The target was 1-(5-phosphoribosyl)-5-[(5-phosphoribosylamino)methylideneamino] imidazole-4-carboxamide isomerase, an enzyme of histidine biosynthesis. The binder was a 114-residue nanobody.

Target sequence: MYILPAIDLRGGKCVNLVQGIASQETIFSDAPIEMALRWQTEGAEYLHLVDLDGAFQGESANLHIVSEIVSALDIPVQLGGGIRSMAQLEAVLTLGVDRAILGTVALKQPSLVKQACAEYGARVAVGIDARDGKVATDGWLEVSQKSAVEFAVEMPEVQTLIYTDIKSDGMLKGPNVDATADIIDAIPADVIGSGGVTSLADVEALKQIGASGAIIGRALYTGDLALSDAIAAAR

Starting nanobody: QVQLVETGGGLVQPGGSLRLSCTASGFTFSRFAMTWYRQAPGKQRELVAVISKGGSKINYTDSVRGRFTISRDNTKNMVYLQMNSLKPEDTAVYYCNVGIFSSWGQGTQVTVSS

This is the structural model for those sequences.
Amino acid sequence: MYILPAIDLRGGKCVNLVQGIASQETIFSDAPIEMALRWQTEGAEYLHLVDLDGAFQGESANLHIVSEIVSALDIPVQLGGGIRSMAQLEAVLTLGVDRAILGTVALKQPSLVKQACAEYGARVAVGIDARDGKVATDGWLEVSQKSAVEFAVEMPEVQTLIYTDIKSDGMLKGPNVDATADIIDAIPADVIGSGGVTSLADVEALKQIGASGAIIGRALYTGDLALSDAIAAAR
Amino acid sequence: QVQLVETGGGLVQPGGSLRLSCTASGFTFSRFAMTWYRQAPGKQRELVAVISKGGSKINYTDSVRGRFTISRDNTKNMVYLQMNSLKPEDTAVYYCNVGIFSSWGQGTQVTVSS
Repeated sequence: MYILPAIDLRGGKCVNLVQGIASQETIFSDAPIEMALRWQTEGAEYLHLVDLDGAFQGESANLHIVSEIVSALDIPVQLGGGIRSMAQLEAVLTLGVDRAILGTVALKQPSLVKQACAEYGARVAVGIDARDGKVATDGWLEVSQKSAVEFAVEMPEVQTLIYTDIKSDGMLKGPNVDATADIIDAIPADVIGSGGVTSLADVEALKQIGASGAIIGRALYTGDLALSDAIAAAR
Repeated sequence: QVQLVETGGGLVQPGGSLRLSCTASGFTFSRFAMTWYRQAPGKQRELVAVISKGGSKINYTDSVRGRFTISRDNTKNMVYLQMNSLKPEDTAVYYCNVGIFSSWGQGTQVTVSS
């Protein structure tokens, strides 16, 4: 199982949002490129980036920083936030991002997912953000009636799916292992677990249910979990 | 470096069979789902089949269900596509793919014609 340290970008800084709430921001670093290099030096095999300005405003605002991170690293980088069209997807991939993540747009425009996967294959992933097993949209402000499991099954072209439990995200209380297992059990695609990963026990729990990766955010910045220890436990 | 090499394509008559193979290297093969895609002339690539990392979960596109069988051997880093009852509309370049660290390979040509 791969560990993907997370960098959430807002206003050119590394931040954490409590349950995705923009008014509850914690700033961890002014130097996102230095943070990315630190995670690579600590043994990261993949980096997870989120453009929060793109996610909230519908436009990508941190592409210069993303380009600098991609250029500085030897490990692959994935990016989510603000990708809502083929043109935006192509712009992100042209920066050298290894995997672009489609979020809310995948629910609203299923044809975009099919077209993106047809052209770019494994370089396209879909992120499902969920509250109580229901898909969330619009920067987590809206919760649809769509089951996260039903939505995952409807996208057989997607080779990598990122599942985020909103209640767990930005919290130091462990991931939703049962909800992540439900997604893993429903589809043959690779599933990356996200939200609330705090301890080695959480890493081992995600590995045991068959997750292909785990995204770790806040716990790495607070020091509740060392990245090298998480990587070792995931092996 | 991730490498995927497709083999086993060829010319076959309608109703015939072919077995495609994909050799994988440069990553831990047993940790990832594997996918077959195909691209017919003048068309976009389309999903054919996907197999989970353990081989226990499989999906097919409707046009091949019951005729094609995806399998894998994690000891040999191989994924296979057994294609039975081949039709002219199955004529395409076939590609294997991996979801986490992949680009498109050269593929293998399958031609179904009388």

The site lay mostly on target loops, around G121–R123, P156–Q159, I187–A189 and G210–S212, together with nearby helices and the strand residues Y2, R99, T160 and D190. Numbering is sequential along each chain and follows no antibody scheme. All structures and effects described here were computed, not measured experimentally.

## Step 1: Positions 33, 52 and 99

Changing the nanobody by A33→W, S52→T and G99→A made it rank far lower than the start, with no reliable placement on the target. A33 had rested against target A189, S52 against P188, and the G99 backbone had hydrogen-bonded to target R99, Q159 and T160. Tryptophan may have been too bulky, but the changes were not separated.

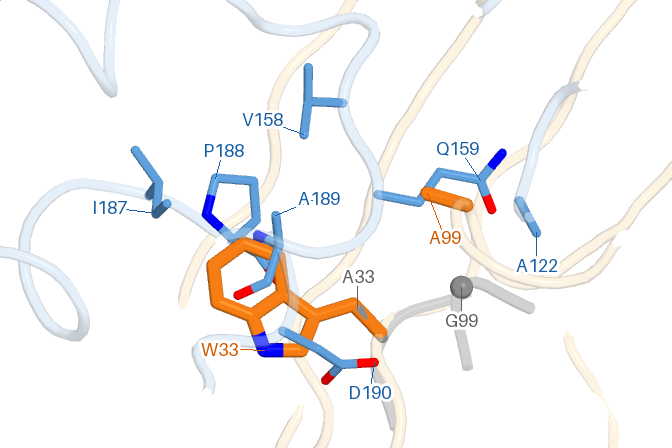
A33→W and G99→A overlaid on the earlier pose near target Q159, A189 and D190, with old side chains gray, new ones orange and target residues blue. Here and below, any dashes link polar atoms that lie close in one sampled model; the text follows the consensus of the predictions, so the two can differ.

## Step 2: Positions 58, 99 and 101

Together, I58→T, G99→N and F101→A were predicted to boost binding greatly, and this became the working design. N99 kept the backbone bonds to target R99 and Q159, while its amide, both a donor and an acceptor, reached T160 and D190. Binder position 101 gave up its contact with target Y2, position 58 stayed peripheral, and K53 gained a hydrogen bond to target S212. The asparagine looked the likeliest contributor, though this step did not isolate it.

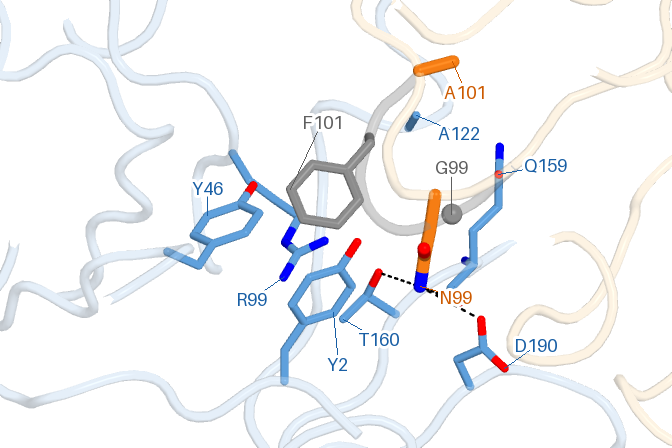
G99→N and F101→A with target Y2, R99, Q159, T160 and D190.

## Step 3: Positions 50, 99 and 102

Predicted affinity was far lower with V50→W, N99→V and S102→E, and the complex could not be modelled reliably. Valine cannot make asparagine's side-chain bonds to target T160 and D190, and tryptophan may have crowded target P188, where V50 had sat. S102 had only grazed target R123. Any of the changes could have contributed.

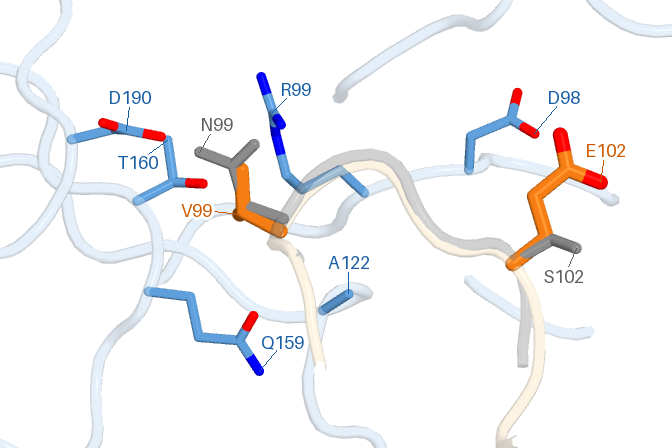
N99→V and S102→E overlaid on the earlier pose near target A122, Q159, T160 and D190.

## Step 4: Position 33

A33→P in CDR1 made the modelled interaction much weaker. Proline still lay against target A189, but it has no backbone NH, and the backbone hydrogen bond to target D190 disappeared. Binder K53 also lost its bonds to G210 and S212, and N99 its bond to target R99, suggesting that the disturbance spread to the other loops.

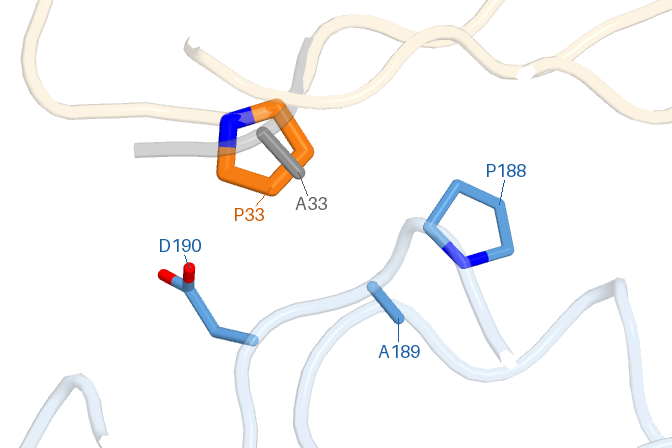
A33→P beside target P188, A189 and D190.

## Step 5: Position 32

The F32→H variant ranked higher and became the working design. Phenylalanine had simply leaned on target Y2, whereas histidine kept that contact and added a hydrogen bond. A polar ring probably suited a tyrosine partner, which offers a hydroxyl as well as an aromatic surface.

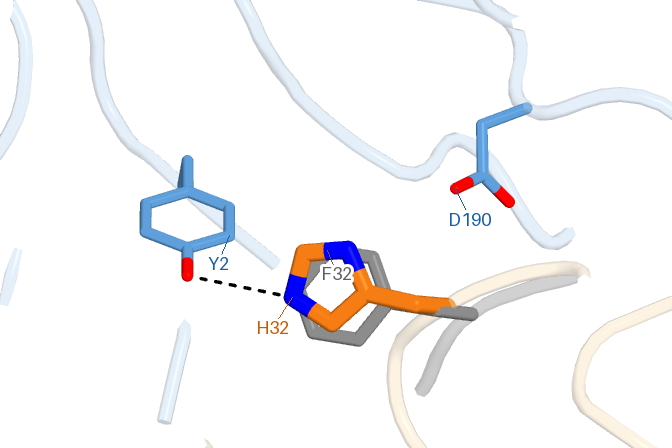
F32→H beside target Y2 and D190.

## Step 6: Position 59

N59→L in CDR2 was predicted to diminish binding sharply. Leucine retained asparagine's contact with target P188 and also reached P156, so the contacts did not explain the loss.

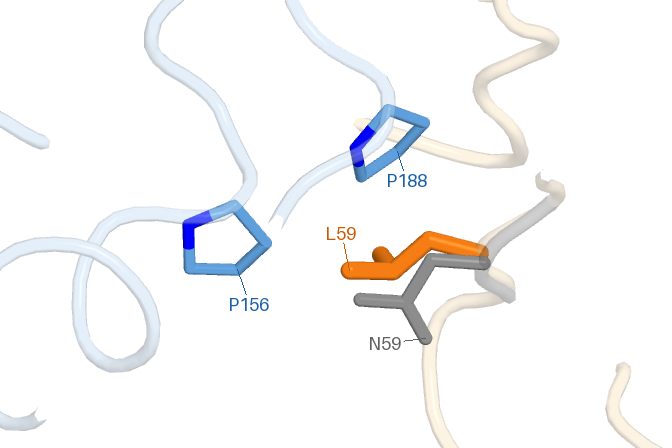
N59→L with target P156 and P188.

## Step 7: Position 98

With V98→L in CDR3, the design ranked far lower. Valine had only brushed target A122 and Q159. The leucine backbone gained a hydrogen bond to Q159, but neighbouring binder N97 stopped nestling against that glutamine, so the larger side chain may have shifted the base of the loop.

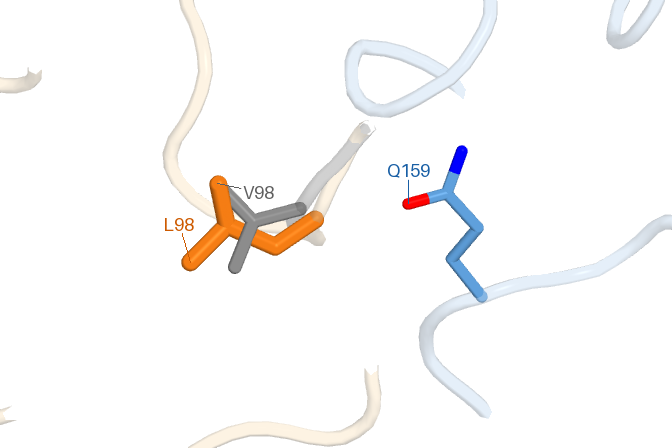
V98→L beside target Q159.

## Step 8: Leucine at position 35

The modelled interaction became much weaker after T35→L. Leucine pressed against target Q159, which threonine had scarcely reached, while binder N97 lost its packing there and its bond to the target A122 backbone. The new contact seemed to come at N97's expense.

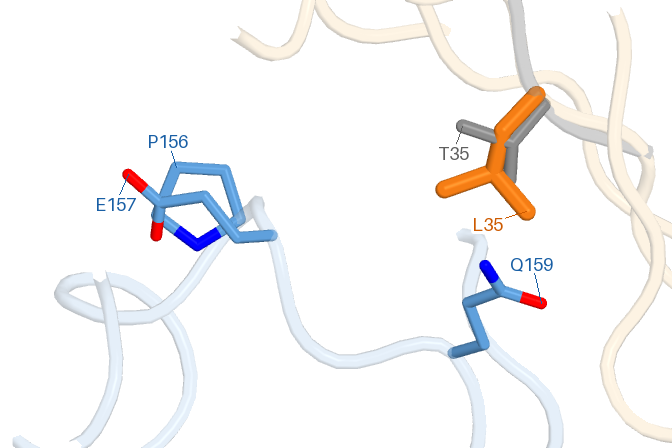
T35→L with target P156, E157 and Q159.

## Step 9: Asparagine at position 35

T35→N lowered predicted affinity. Unlike threonine, asparagine hydrogen-bonded to target Q159, yet binder N97 suffered the same losses as with leucine, and framework R45 left target A118. Since polar and nonpolar replacements both disturbed N97, size or shape was probably the difficulty.

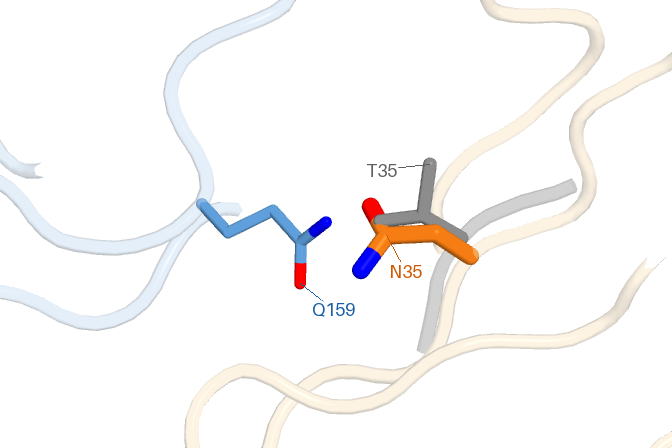
T35→N beside target Q159.

## Step 10: Position 100

The I100→E variant ranked lower. Isoleucine had lain loosely near target Y46 and A122, whereas glutamate hydrogen-bonded to Y2. Binder H32 switched its own bond from Y2 to D190, and N99 lost its backbone bond to target R99. Glutamate apparently competed for a partner that was already engaged.

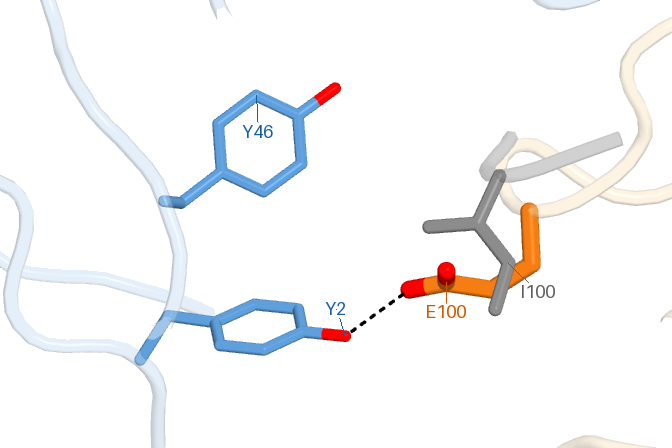
I100→E with target Y2 and Y46.

## Step 11: Positions 32, 52 and 53

Combining H32→F, S52→N and K53→N gave far lower predicted affinity. Restoring phenylalanine removed the hydrogen bond to target Y2, which step 5 suggested would be costly. N52 still met target P188, but the shorter N53 lost lysine's bonds to G210 and S212. How much each change cost remained unclear.

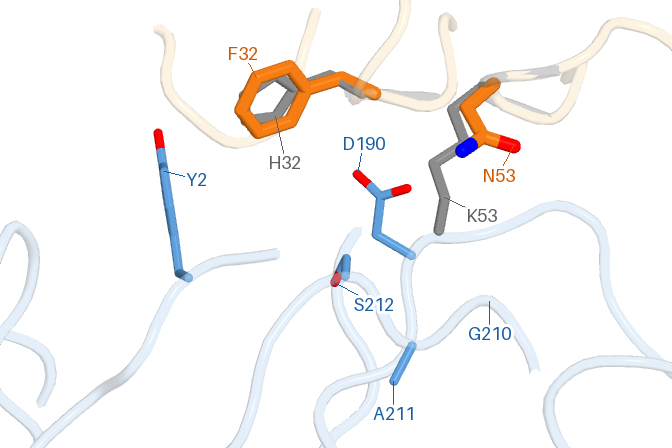
H32→F and K53→N with target Y2, D190, G210 and S212.

## Step 12: Positions 51, 53 and 99

I51→Y, K53→T and N99→Y ranked far lower as a set and yielded no dependable binding geometry. I51 had made little contact, but K53 had bonded to target G210 and S212, and N99 to T160 and D190. Threonine probably lacked lysine's reach, and tyrosine may not have fitted the space asparagine occupied.

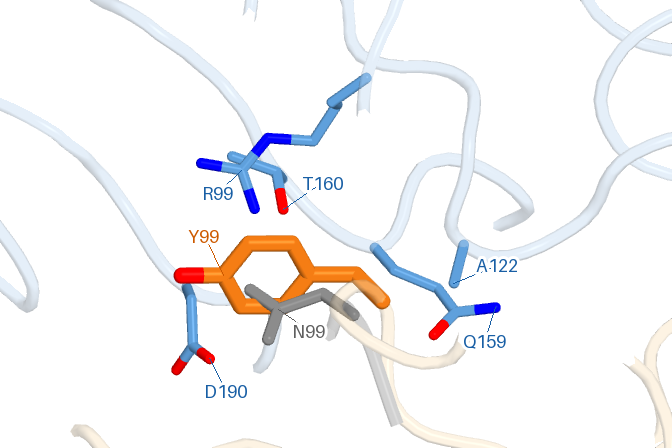
N99→Y overlaid on the earlier pose among target R99, Q159, T160 and D190.

## Step 13: Position 99

The reversion N99→G was predicted to diminish binding. Glycine preserved the backbone bonds to target R99 and Q159 but lost the side-chain bonds to T160 and D190, and binder N97 lost its bonds to A122 and Q159. This isolated a contribution from the asparagine introduced in step 2, without showing that it explained that whole gain.

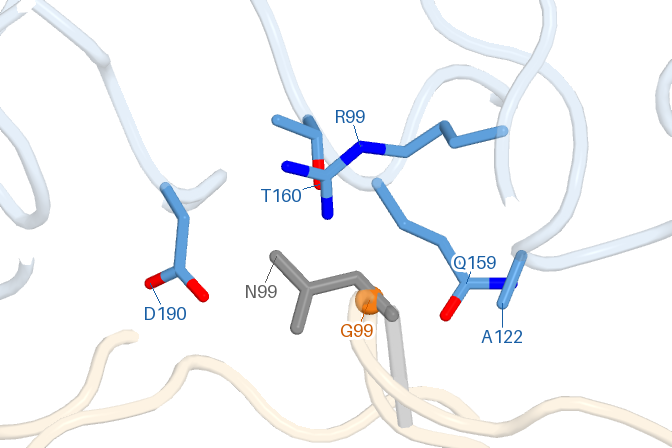
N99→G among target R99, Q159, T160 and D190.

## Step 14: Positions 53, 59 and 102

Predicted affinity was essentially unchanged by K53→D, N59→H and S102→A, so the working design stayed as it was. D53 lost lysine's bonds to target G210 and S212, position 59 traded target P188 for P156, and position 102 remained marginal. New hydrogen bonds from binder H32 to D190, and from K57 to the target backbone at I184 and I187, may have compensated.

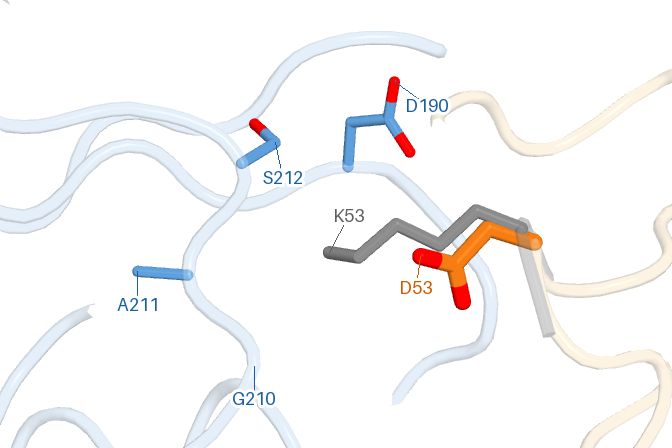
K53→D near target D190, G210, A211 and S212.

## Step 15: Positions 31, 32 and 102

The design carrying R31→N, H32→L and S102→N ranked far lower, and its position on the target was uncertain. R31 and S102 had been at the fringe of the interface. Leucine's inability to replace histidine's hydrogen bond to target Y2 was therefore a plausible cause, though it was not tested alone.

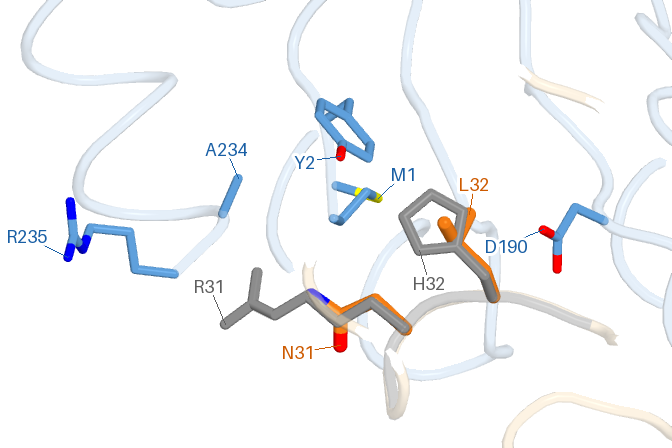
R31→N and H32→L overlaid on the earlier pose near target M1, Y2 and D190.

## Step 16: Position 101

A101→I weakened the modelled interaction. Alanine and isoleucine both just skimmed target A122 and R123, so the added bulk bought no new contact, and the contacts gave no reason for the decline.

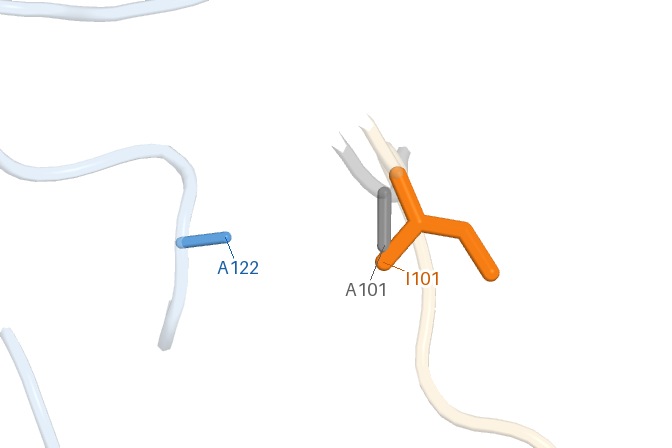
A101→I beside target A122.

## Step 17: Positions 52, 53 and 101

S52→F, K53→L and A101→L were together predicted to diminish binding greatly, and no trustworthy complex emerged. Phenylalanine may have been too large for serine's place against target P188, and leucine could not reproduce lysine's bonds to G210 and S212. A101 had made little contact, and the effect of enlarging it could not be separated here.

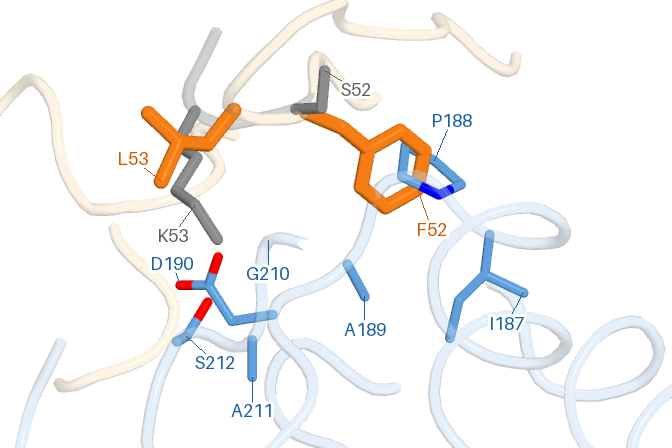
S52→F and K53→L overlaid on the earlier pose near target P188, G210 and S212.

## The resulting design

The best design was the one reached in step 5, carrying F32→H, I58→T, G99→N and F101→A. It ranked far higher than the start, and its interface was predicted with confidence.

Final sequence: QVQLVETGGGLVQPGGSLRLSCTASGFTFSRHAMTWYRQAPGKQRELVAVISKGGSKTNYTDSVRGRFTISRDNTKNMVYLQMNSLKPEDTAVYYCNVNIASSWGQGTQVTVSS

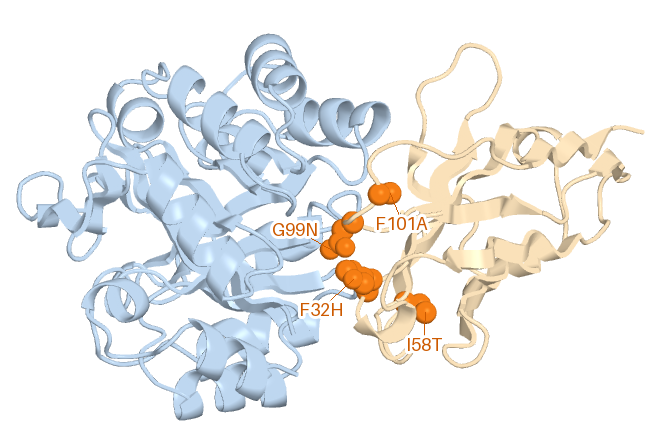
The final complex, with the target pale blue, the binder pale orange and side chains that differ from the start as orange spheres.

The predictions favored compact polar side chains at the heart of this interface: asparagine at binder position 99 for target T160 and D190, and histidine at 32 for target Y2. They also favored leaving binder N97 engaged with A122 and Q159, and keeping a backbone NH at 33 for D190. Around these, binder V50, S52, K57 and N59 covered target P188, while framework Y37, Q44, R45, L47 and W104 made contacts whose value was never tested. Binder K53 bonded to G210 and S212, although one combination lost it without a net cost.

The predictions disfavored proline at binder position 33, glutamate at 100, leucine at 59, and the larger side chains tried at 35, 98 and 101. Large aromatics at 33, 50, 51, 52 and 99 also fared poorly, but only appeared alongside other changes. Overall, the models favored new hydrogen bonds that left the polar network around target Y2, Q159 and D190 intact.